# Minibinder design against a Halobacteriales Ni,Fe-hydrogenase maturation factor

The target is a Ni,Fe-hydrogenase maturation factor from Halobacteriales.

Target sequence: MSEPMSEHSHVAVVGVGNPIMGDDGVGEHVIEELRDEGLPDGVVATHAGTTAFFALEAMSGADYAIVVDAVAVEDASPGAIHRYRYREGSFDGSPPDVLMHDFSFSDALQAGKDPYDLPEELLVIGVQPADTEPGTELSDTVAERIPEVIDLVRETIAARTRSEVEL

Starting binder sequence: MSLAEQIRYWIREVERALAEVPPDELPFAREFYEYLRTPFEEHPELVDLPAVLRHLKALHAYVTMYQ

Co-folded model of the target and the binder:
């Protein structure tokens, strides 16, 4: 028997980026596909636009968050999938200067810890862009990786939801 | 203090913090500030005041940390 629906989510999936700037729209495309396919109870998928603070608002009240964004890492190949795990106030290791549209996301998380109700843990899934020229379509390179991104999101959801459901 | 009075306070604090930052730096933080401030000042009845307050507090902390 599933738990009753509530205003709080178990997992928030947040897409970030500008959907009219080519591969910068990868977060929105992933959110659209997740919504079209359907999500388990307790999972909310949201388009948060281009600012880190809207993403923080979208994840507020969730137990766990997954952020999908275009992330350009020096010397990485287009379409590469980057994973950054945040817990206990920091990203694992030495996170790159990963900017969410000119915001340092780690600094935004630190700045937002009091005003928002942030989860203690989150995962950033970054997709290396190939082309961010104006346009509503993803490059073939990035589009071909979307199924793998979706699988990763669903695996993460299952890991967080299975633990709660198997009471 | 009302939510509107708290928002006005944090608008002043954000402006003070941004004044310490060179004007060509943090362009997207400045754009986000205007995105929050302008609707509040023009049509506060259409604005989610608690959300604007949260965003202003976070933005202030962010700009302060930048320095």
């Amino acid at each position: 028997m599933s738990e009753p629906m509530s205003e709080h989510s178990h997992v928030a999936v947040v897409g970030v980026g500008n959907p009219i700037m080519g591969d910068d729209g990868v977060g929105e495309h992933v959110i659209e596909e997740l919504r079209d396919e359907g999500l388990p109870d307790g999972v909310v998928a949201t388009h948060a636009g281009t600012t880190a603070f809207f993403a923080l608002e979208a994840m507020s009240g969730a137990d766990y968050a997954i952020v999908v964004d275009a992330v350009a890492v020096e010397d990485a190949s287009p379409g590469a999938i980057h994973r950054y795990r945040y817990r206990e106030g920091s990203f694992d290791g030495s996170p790159p200067d990963v900017l969410m549209h000119d915001f340092s996301f780690s600094d935004a998380l630190q700045a937002g810890k009091d005003p928002y109700d942030l989860p203690e843990e989150l995962l950033v899934i970054g997709v290396q862009p190939a082309d961010t020229e104006p346009g509503t379509e993803l490059s073939d390179t990035v589009a071909e990786r979307i199924p793998e991104v979706i699988d990763l999101v669903r695996e993460t959801i299952a890991a967080r939801t299975r633990s709660e459901v198997e009471l | 203090m009302s939510l509107a009075e708290q928002i006005r306070y944090w608008i002043r604090e954000v402006e003070r913090a941004l004044a310490e930052v060179p004007p060509d730096e943090l362009p997207f933080a400045r754009e986000f500030y205007e995105y929050l401030r302008t609707p509040f000042e023009e049509h506060p009845e259409l604005v989610d005041l608690p959300a604007v307050l949260r965003h202003l507090k976070a933005l202030h902390a962010y700009v302060t940390m930048y320095q």

Every structure and binding outcome described here is a computational prediction, not a measurement.

## 1. Ala58 to Phe

Ala58, in the binder's third helix, rests against target Phe53, Pro115 and Tyr116. Its replacement with Phe is strongly disfavored by the calculation, so the starting design remains the parent, the best design so far. The ring reaches target Leu56, Ala108, Ala111 and Gly112 but leaves Phe53, and binder Arg54, His55 and Lys57 each lose contact with a target neighbor. The bulk probably pushes the helix out of its close fit.

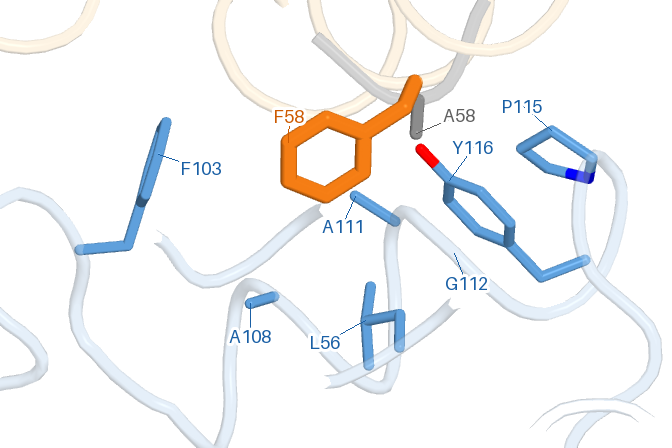
Ala58 to Phe near target Leu56, Ala111, Pro115 and Tyr116, with the old side chain gray, the new one orange and target residues blue. Dashes in these pictures mark polar contacts in a single prediction; the description keeps to bonds found in a majority of the models.

## 2. Met65 to Glu

Near the end of the third helix, binder Met65 lies across target Asp107, Gln110 and Ala111. With Glu here, the variant ranks far lower than the parent. The prediction yields no reliable placement of the binder, so the new contacts are unknown. Trading a flexible hydrophobic chain for a negative charge beside target Asp107 is a plausible cause.

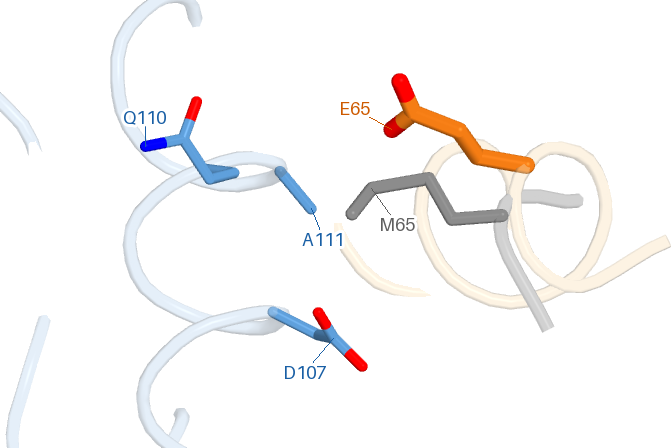
Met65 to Glu, with target Asp107, Gln110 and Ala111.

## 3. Ala58 to Pro

Pro replaces binder Ala58, whose methyl group meets target Phe53, Pro115 and Tyr116. The variant comes out far behind in the prediction, and its position on the target is uncertain. Proline cannot donate a backbone hydrogen bond, so it probably distorts the helix that supplies most of the interface.

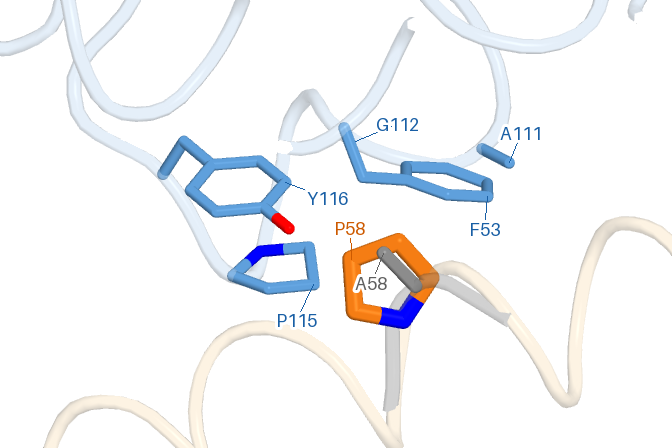
Ala58 to Pro, laid onto the parent's pose, with target Phe53, Pro115 and Tyr116.

## 4. Tyr62 to His

Binder Tyr62, also in the third helix, contacts target Phe53, Phe103, Asp107, Ala108 and Ala111 and hydrogen-bonds to the backbone of Ser104. Predicted binding is greatly reduced with His in its place. No dependable bound arrangement emerges. The shorter, more polar ring is likely unable both to cover the hydrophobic surface and to reach that backbone.

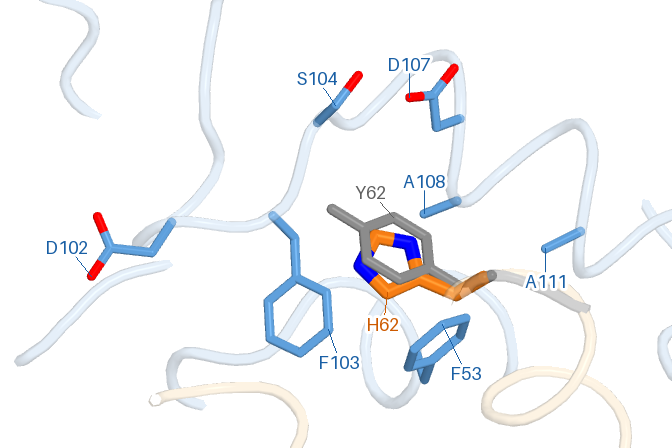
Tyr62 to His, laid onto the parent's pose, with target Phe53, Phe103, Ser104 and Asp107.

## 5. Leu59 to Pro

Leu59, midway along the binder's third helix, only grazes target Phe53. The Pro variant ranks much lower than the parent, and the model cannot place it with confidence. Since Leu59 makes so little direct contact, damage to the helix is a likelier explanation than the loss of its side chain from the interface.

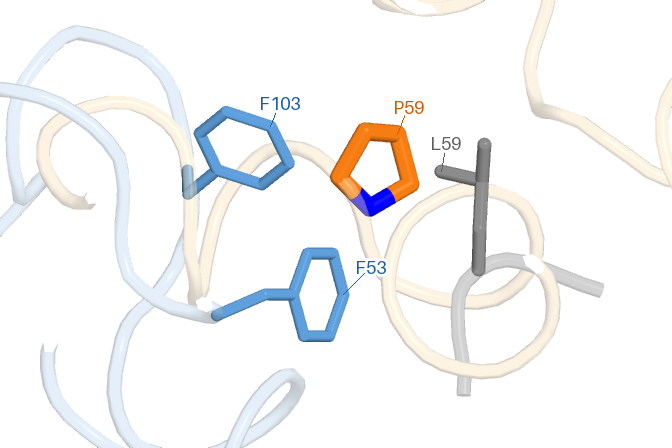
Leu59 to Pro, laid onto the parent's pose, with target Phe53 and Phe103.

## 6. Ala51 to Val

Binder Ala51, early in the third helix, has no consistent contact with the target. Its replacement with Val is favored by the calculation, and this variant becomes the parent. Val51 reaches target Glu57, while binder His55 gains contact with target Phe53. The larger nonpolar group probably fills space along the glutamate's side chain and extends the edge of the interface.

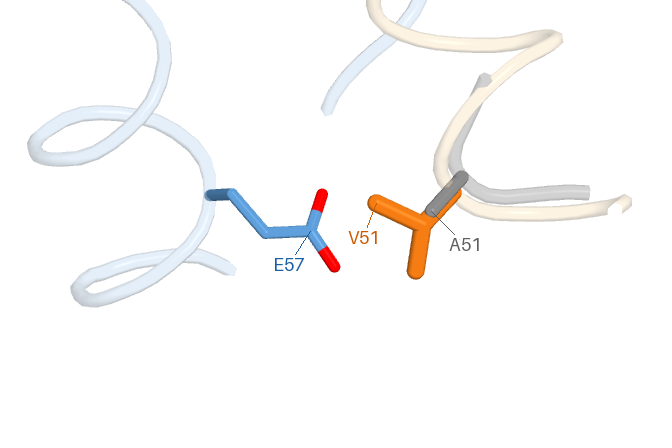
Ala51 to Val, with target Glu57.

## 7. Tyr35 to Val

In the binder's second helix, Tyr35 leans on target Phe54. Predicted binding is essentially unchanged with Val, and the parent keeps Tyr. Val35 only brushes Phe54, which suggests that the aromatic contact adds little, perhaps because binder Phe32 also covers that ring.

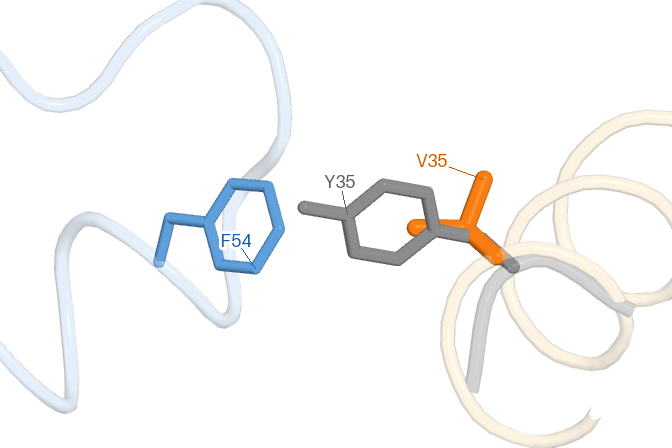
Tyr35 to Val, with target Phe54.

## 8. Ala58 to Ser

Ser adds a hydroxyl to binder Ala58, which sits against target Phe53, Pro115 and Tyr116. The variant is predicted to bind much more weakly than the parent. Ser58 keeps Phe53 and Tyr116 but loses Pro115. Size alone seems an insufficient explanation: a hydroxyl is probably costly to bury among these rings without a hydrogen-bond partner, and serine also supports a helix less well than alanine.

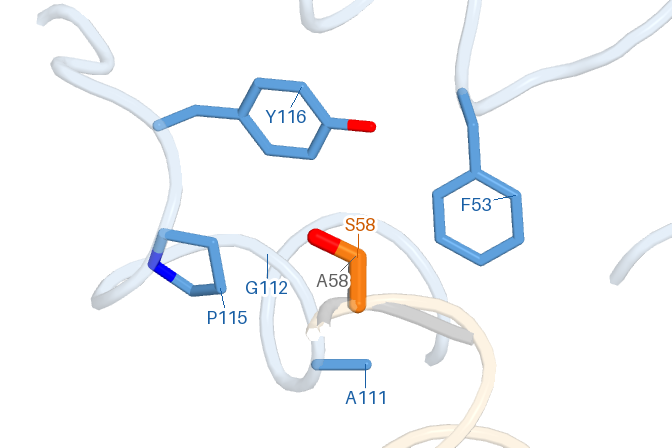
Ala58 to Ser, with target Phe53, Pro115 and Tyr116.

## 9. Phe28 to Gly

Phe28, in the binder's second helix, lies against Asp102 in a target loop. With Gly there, the variant comes out ahead in the prediction and becomes the parent, carrying Val51 with it. Gly28 makes only faint contact with target Asp102 and Phe103, and binder Tyr66 gains a hydrogen bond to target Asp107. Removing a bulky hydrophobic ring from beside a charged residue may let the binder settle better, though the contacts do not establish this.

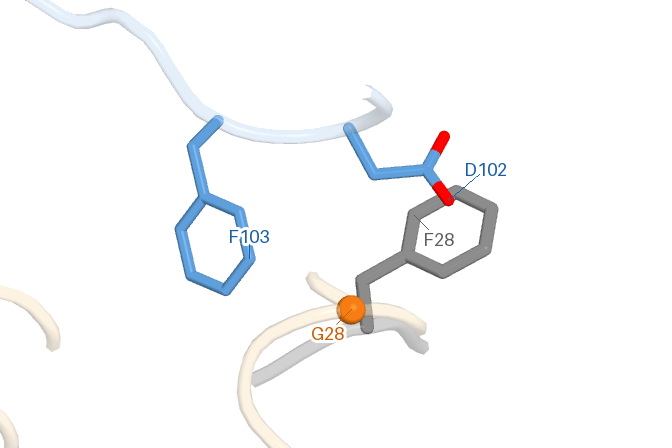
Phe28 to Gly, with target Asp102 and Phe103.

## 10. Tyr62 to Val

Val replaces binder Tyr62, which spans the target surface from Phe53 and Phe103 to Ala111 and bonds to the Ser104 backbone. The calculation strongly disfavors the variant. Val62 retains target Phe53, Phe103 and Ala111 but loses Asp107, Ala108 and the hydrogen bond, and binder Tyr66 loses its bond to Asp107. Target Asp102 gains contact with binder Leu26 and hydrogen bonds to the backbone of Gly28 and Ala29. These apparently cannot compensate for a side chain too short to fill the site.

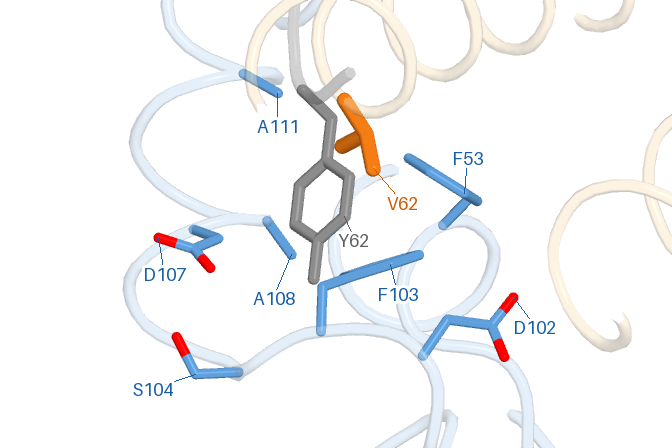
Tyr62 to Val, with target Phe53, Phe103, Ser104, Asp107 and Ala111.

## 11. Ala61 to Ser

Binder Ala61, in the third helix, touches target Ala111. The Ser variant ranks about level with the parent, which keeps Ala. Ser61 preserves the contact. This position is probably less enclosed than position 58, leaving room for a hydroxyl to face water.

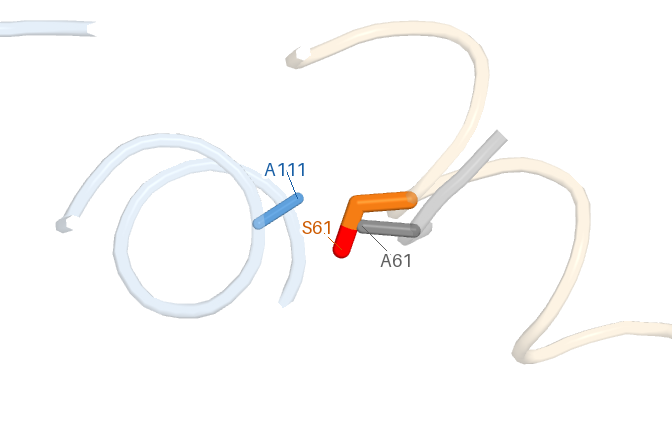
Ala61 to Ser, with target Ala111.

## 12. His55 to Trp

His55, in the binder's third helix, contacts target Phe53, Glu57 and Tyr116 and hydrogen-bonds to Tyr116. With Trp, predicted binding is sharply reduced. Trp55 keeps that bond, adds another to the Phe53 backbone and reaches target Phe54, while binder Leu59 moves against Phe53. However, binder Ala58 loses target Pro115 and Tyr116, and Tyr62 loses Ala111. The larger ring seems to gain its own contacts by displacing the helix from more important ones.

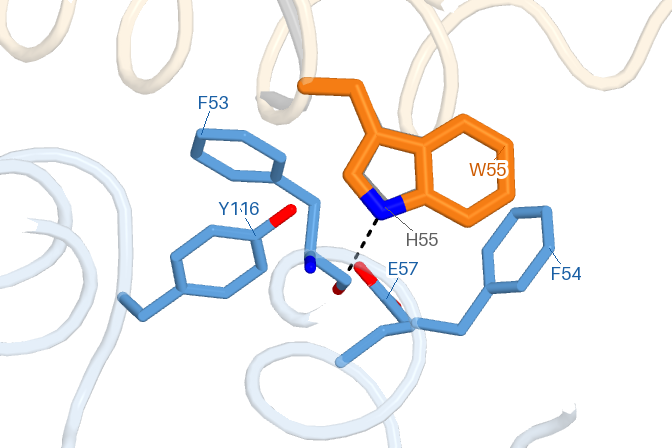
His55 to Trp, with target Phe53, Phe54, Glu57 and Tyr116.

## 13. Val51 to Asp

Asp replaces binder Val51, which rests against target Glu57. The variant falls far behind the parent in the prediction. Asp51 puts a negative charge close to that of Glu57, and repulsion is the likely cause. Although binder Leu59 gains target Phe53, losses run along the helix: His55 parts from target Phe53, Tyr62 from Ala111, and Tyr66 from its hydrogen bond with Asp107.

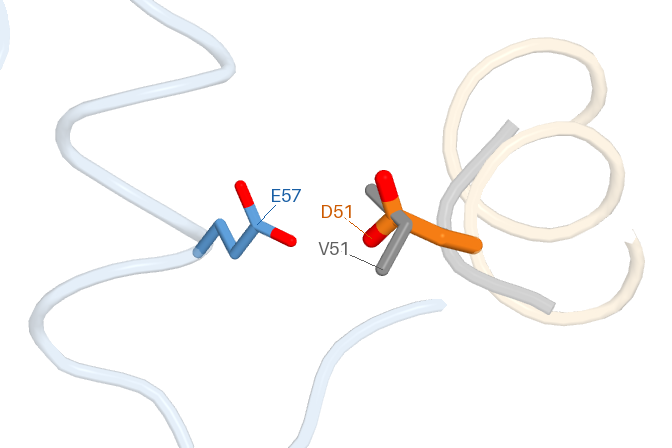
Val51 to Asp, with target Glu57.

## 14. Tyr62 to Leu

Binder Tyr62, with its broad contact around target Phe53, Phe103 and Asp107 and its bond to the Ser104 backbone, becomes Leu. This variant ranks lower than the parent, though the drop is smaller than with Val. Leu62 keeps target Phe53, Phe103, Asp107 and Ala111, losing Ala108 and the hydrogen bond. Binder Leu26 gains target Phe103, and Leu59 gains Phe53. Leucine probably supplies more of the needed hydrophobic bulk than Val or His, but lacks tyrosine's reach and hydroxyl.

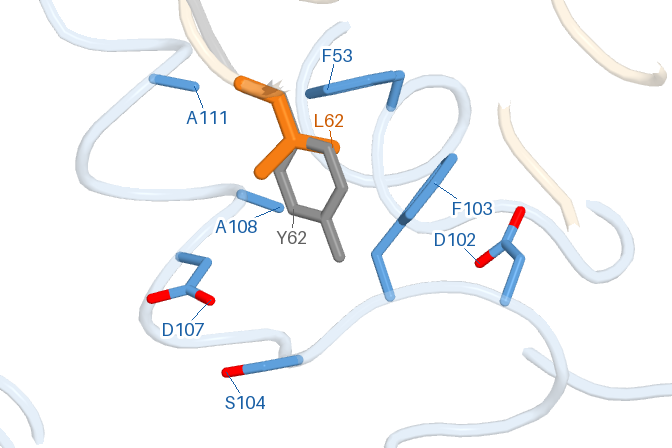
Tyr62 to Leu, with target Phe53, Phe103, Ser104, Asp107 and Ala108.

## 15. Ala29 to His

Ala29, in the binder's second helix, makes marginal contact with target Phe103. The His variant is predicted to bind more weakly than the parent. His29 sits more fully against Phe103, but the hydrogen bond from binder Tyr66 to target Asp107 disappears. A rigid, polar ring beside this loop may nudge the binder out of position.

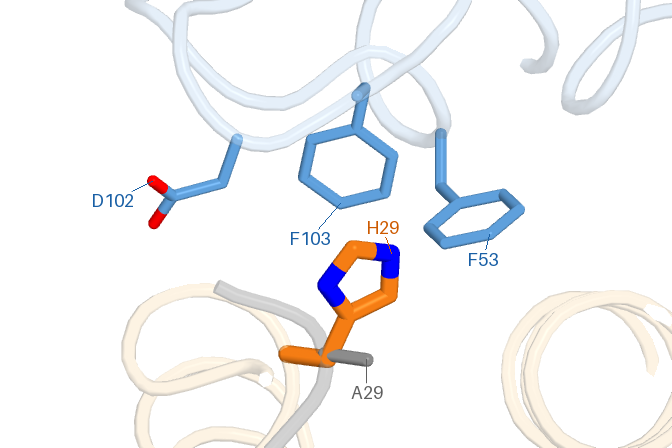
Ala29 to His, with target Phe53, Asp102 and Phe103.

## 16. Ala29 to Met

Met replaces binder Ala29 at the same glancing contact with target Phe103. The calculation finds little difference, so the parent keeps Ala. Met29 also just skims Phe103. Binder Phe32 and Leu59 gain contact with that ring, while binder Glu31 comes close to the like charge of target Asp102, and these effects may cancel. A flexible side chain seems easier to accommodate here than histidine's ring.

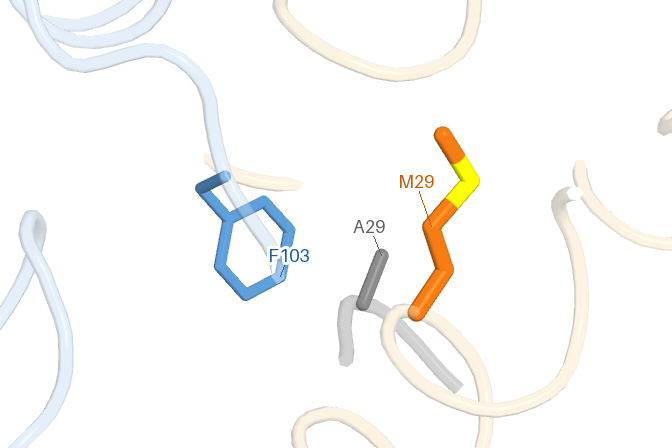
Ala29 to Met, with target Phe103.

## 17. Ala58 to Val

Binder Ala58, nestled against target Phe53, Pro115 and Tyr116, becomes Val. The variant ranks far below the parent. Val58 gains target Ala111 and Gly112 but loses Pro115, and binder Leu59 gains Phe53. Elsewhere, binder Val51 leaves target Glu57, Tyr62 leaves Ala111, and Tyr66 loses its bond to Asp107. Even this modest branched group probably wedges the helix out of place.

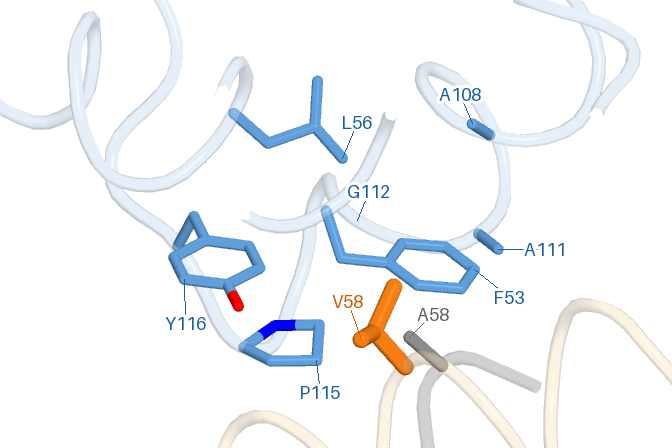
Ala58 to Val, with target Phe53, Ala111, Gly112, Pro115 and Tyr116.

## 18. Ala58 to Thr

Thr replaces binder Ala58 beside target Phe53, Pro115 and Tyr116. Predicted binding is greatly reduced. Thr58 exchanges Pro115 for target Ala111, and binder Leu59 gains Phe53. Binder Val51 and His55 both lose target Glu57, and Tyr62 loses Ala111. Threonine likely combines the crowding of valine with the poorly accommodated hydroxyl of serine.

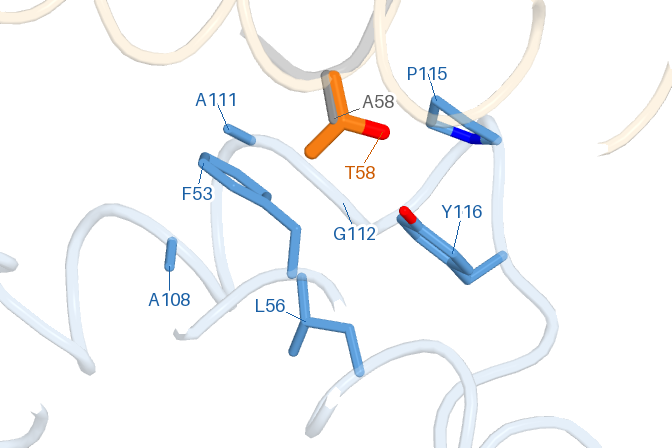
Ala58 to Thr, with target Phe53, Ala111, Pro115 and Tyr116.

## 19. Tyr35 to Ser

Ser replaces binder Tyr35, whose ring contacts target Phe54. The variant comes out roughly even in the prediction, and the parent is retained. Ser35 makes no sustained contact with the target. Together with the Val result, this suggests that position 35 contributes little to the predicted binding.

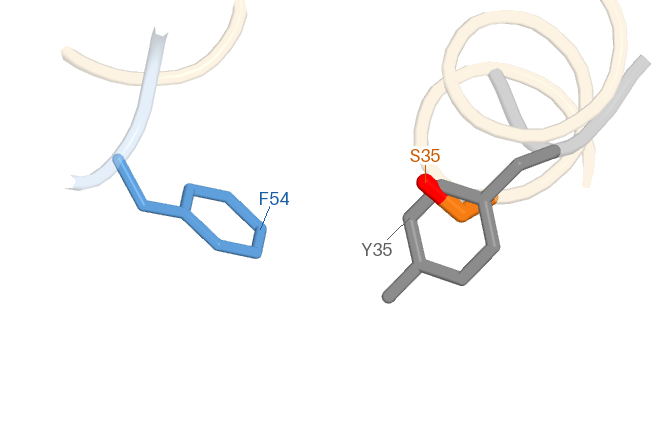
Tyr35 to Ser, with target Phe54.

## The best design and what the target wants

The best design is variant 9, which carries Ala51 to Val and Phe28 to Gly. It ranks far higher than the starting design, and its interface is predicted with confidence.

Final binder sequence: MSLAEQIRYWIREVERALAEVPPDELPGAREFYEYLRTPFEEHPELVDLPVVLRHLKALHAYVTMYQ

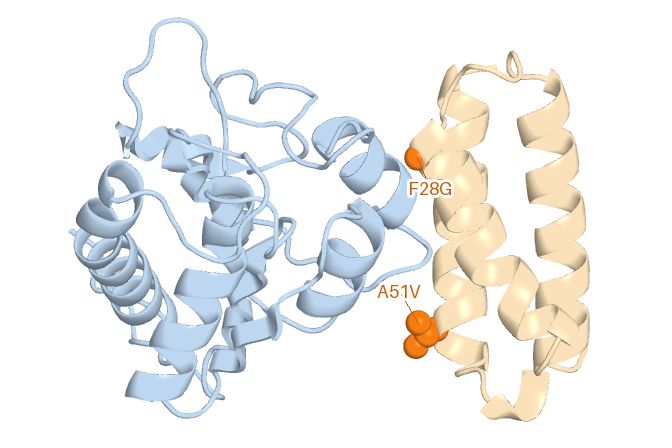
The whole final complex, with the target pale blue, the binder pale orange and the positions that differ from the start shown as orange spheres.

The predictions favor an intact third helix lying close against target Phe53, Ala111, Pro115 and Tyr116. Binder position 58 needs a small, nonpolar, helix-friendly residue, and nothing tried approaches Ala. Position 62 favors Tyr, which combines broad hydrophobic contact with a hydrogen bond to the target's Ser104 backbone. His suits position 55 better than the larger Trp, Met suits position 65 better than Glu, and position 51 prefers nonpolar Val beside target Glu57.

Other binder residues support the modelled interface but have not been varied. Arg54 forms a salt bridge with target Glu57, Lys57 rests on Pro115, Tyr66 hydrogen-bonds to Asp107, and Phe32 covers Thr51, Phe53 and Phe54. The margins are more forgiving: binder position 35 accepts Val or Ser, position 61 accepts Ser, and position 29 accepts Met but not His. At position 28, beside target Asp102, Gly is favored over Phe.

The calculations argue against proline within the third helix, acidic side chains facing target Glu57 or Asp107, and extra bulk at binder positions 55 and 58. New contacts appear to be worth little when they disturb the fit of the rest of the helix.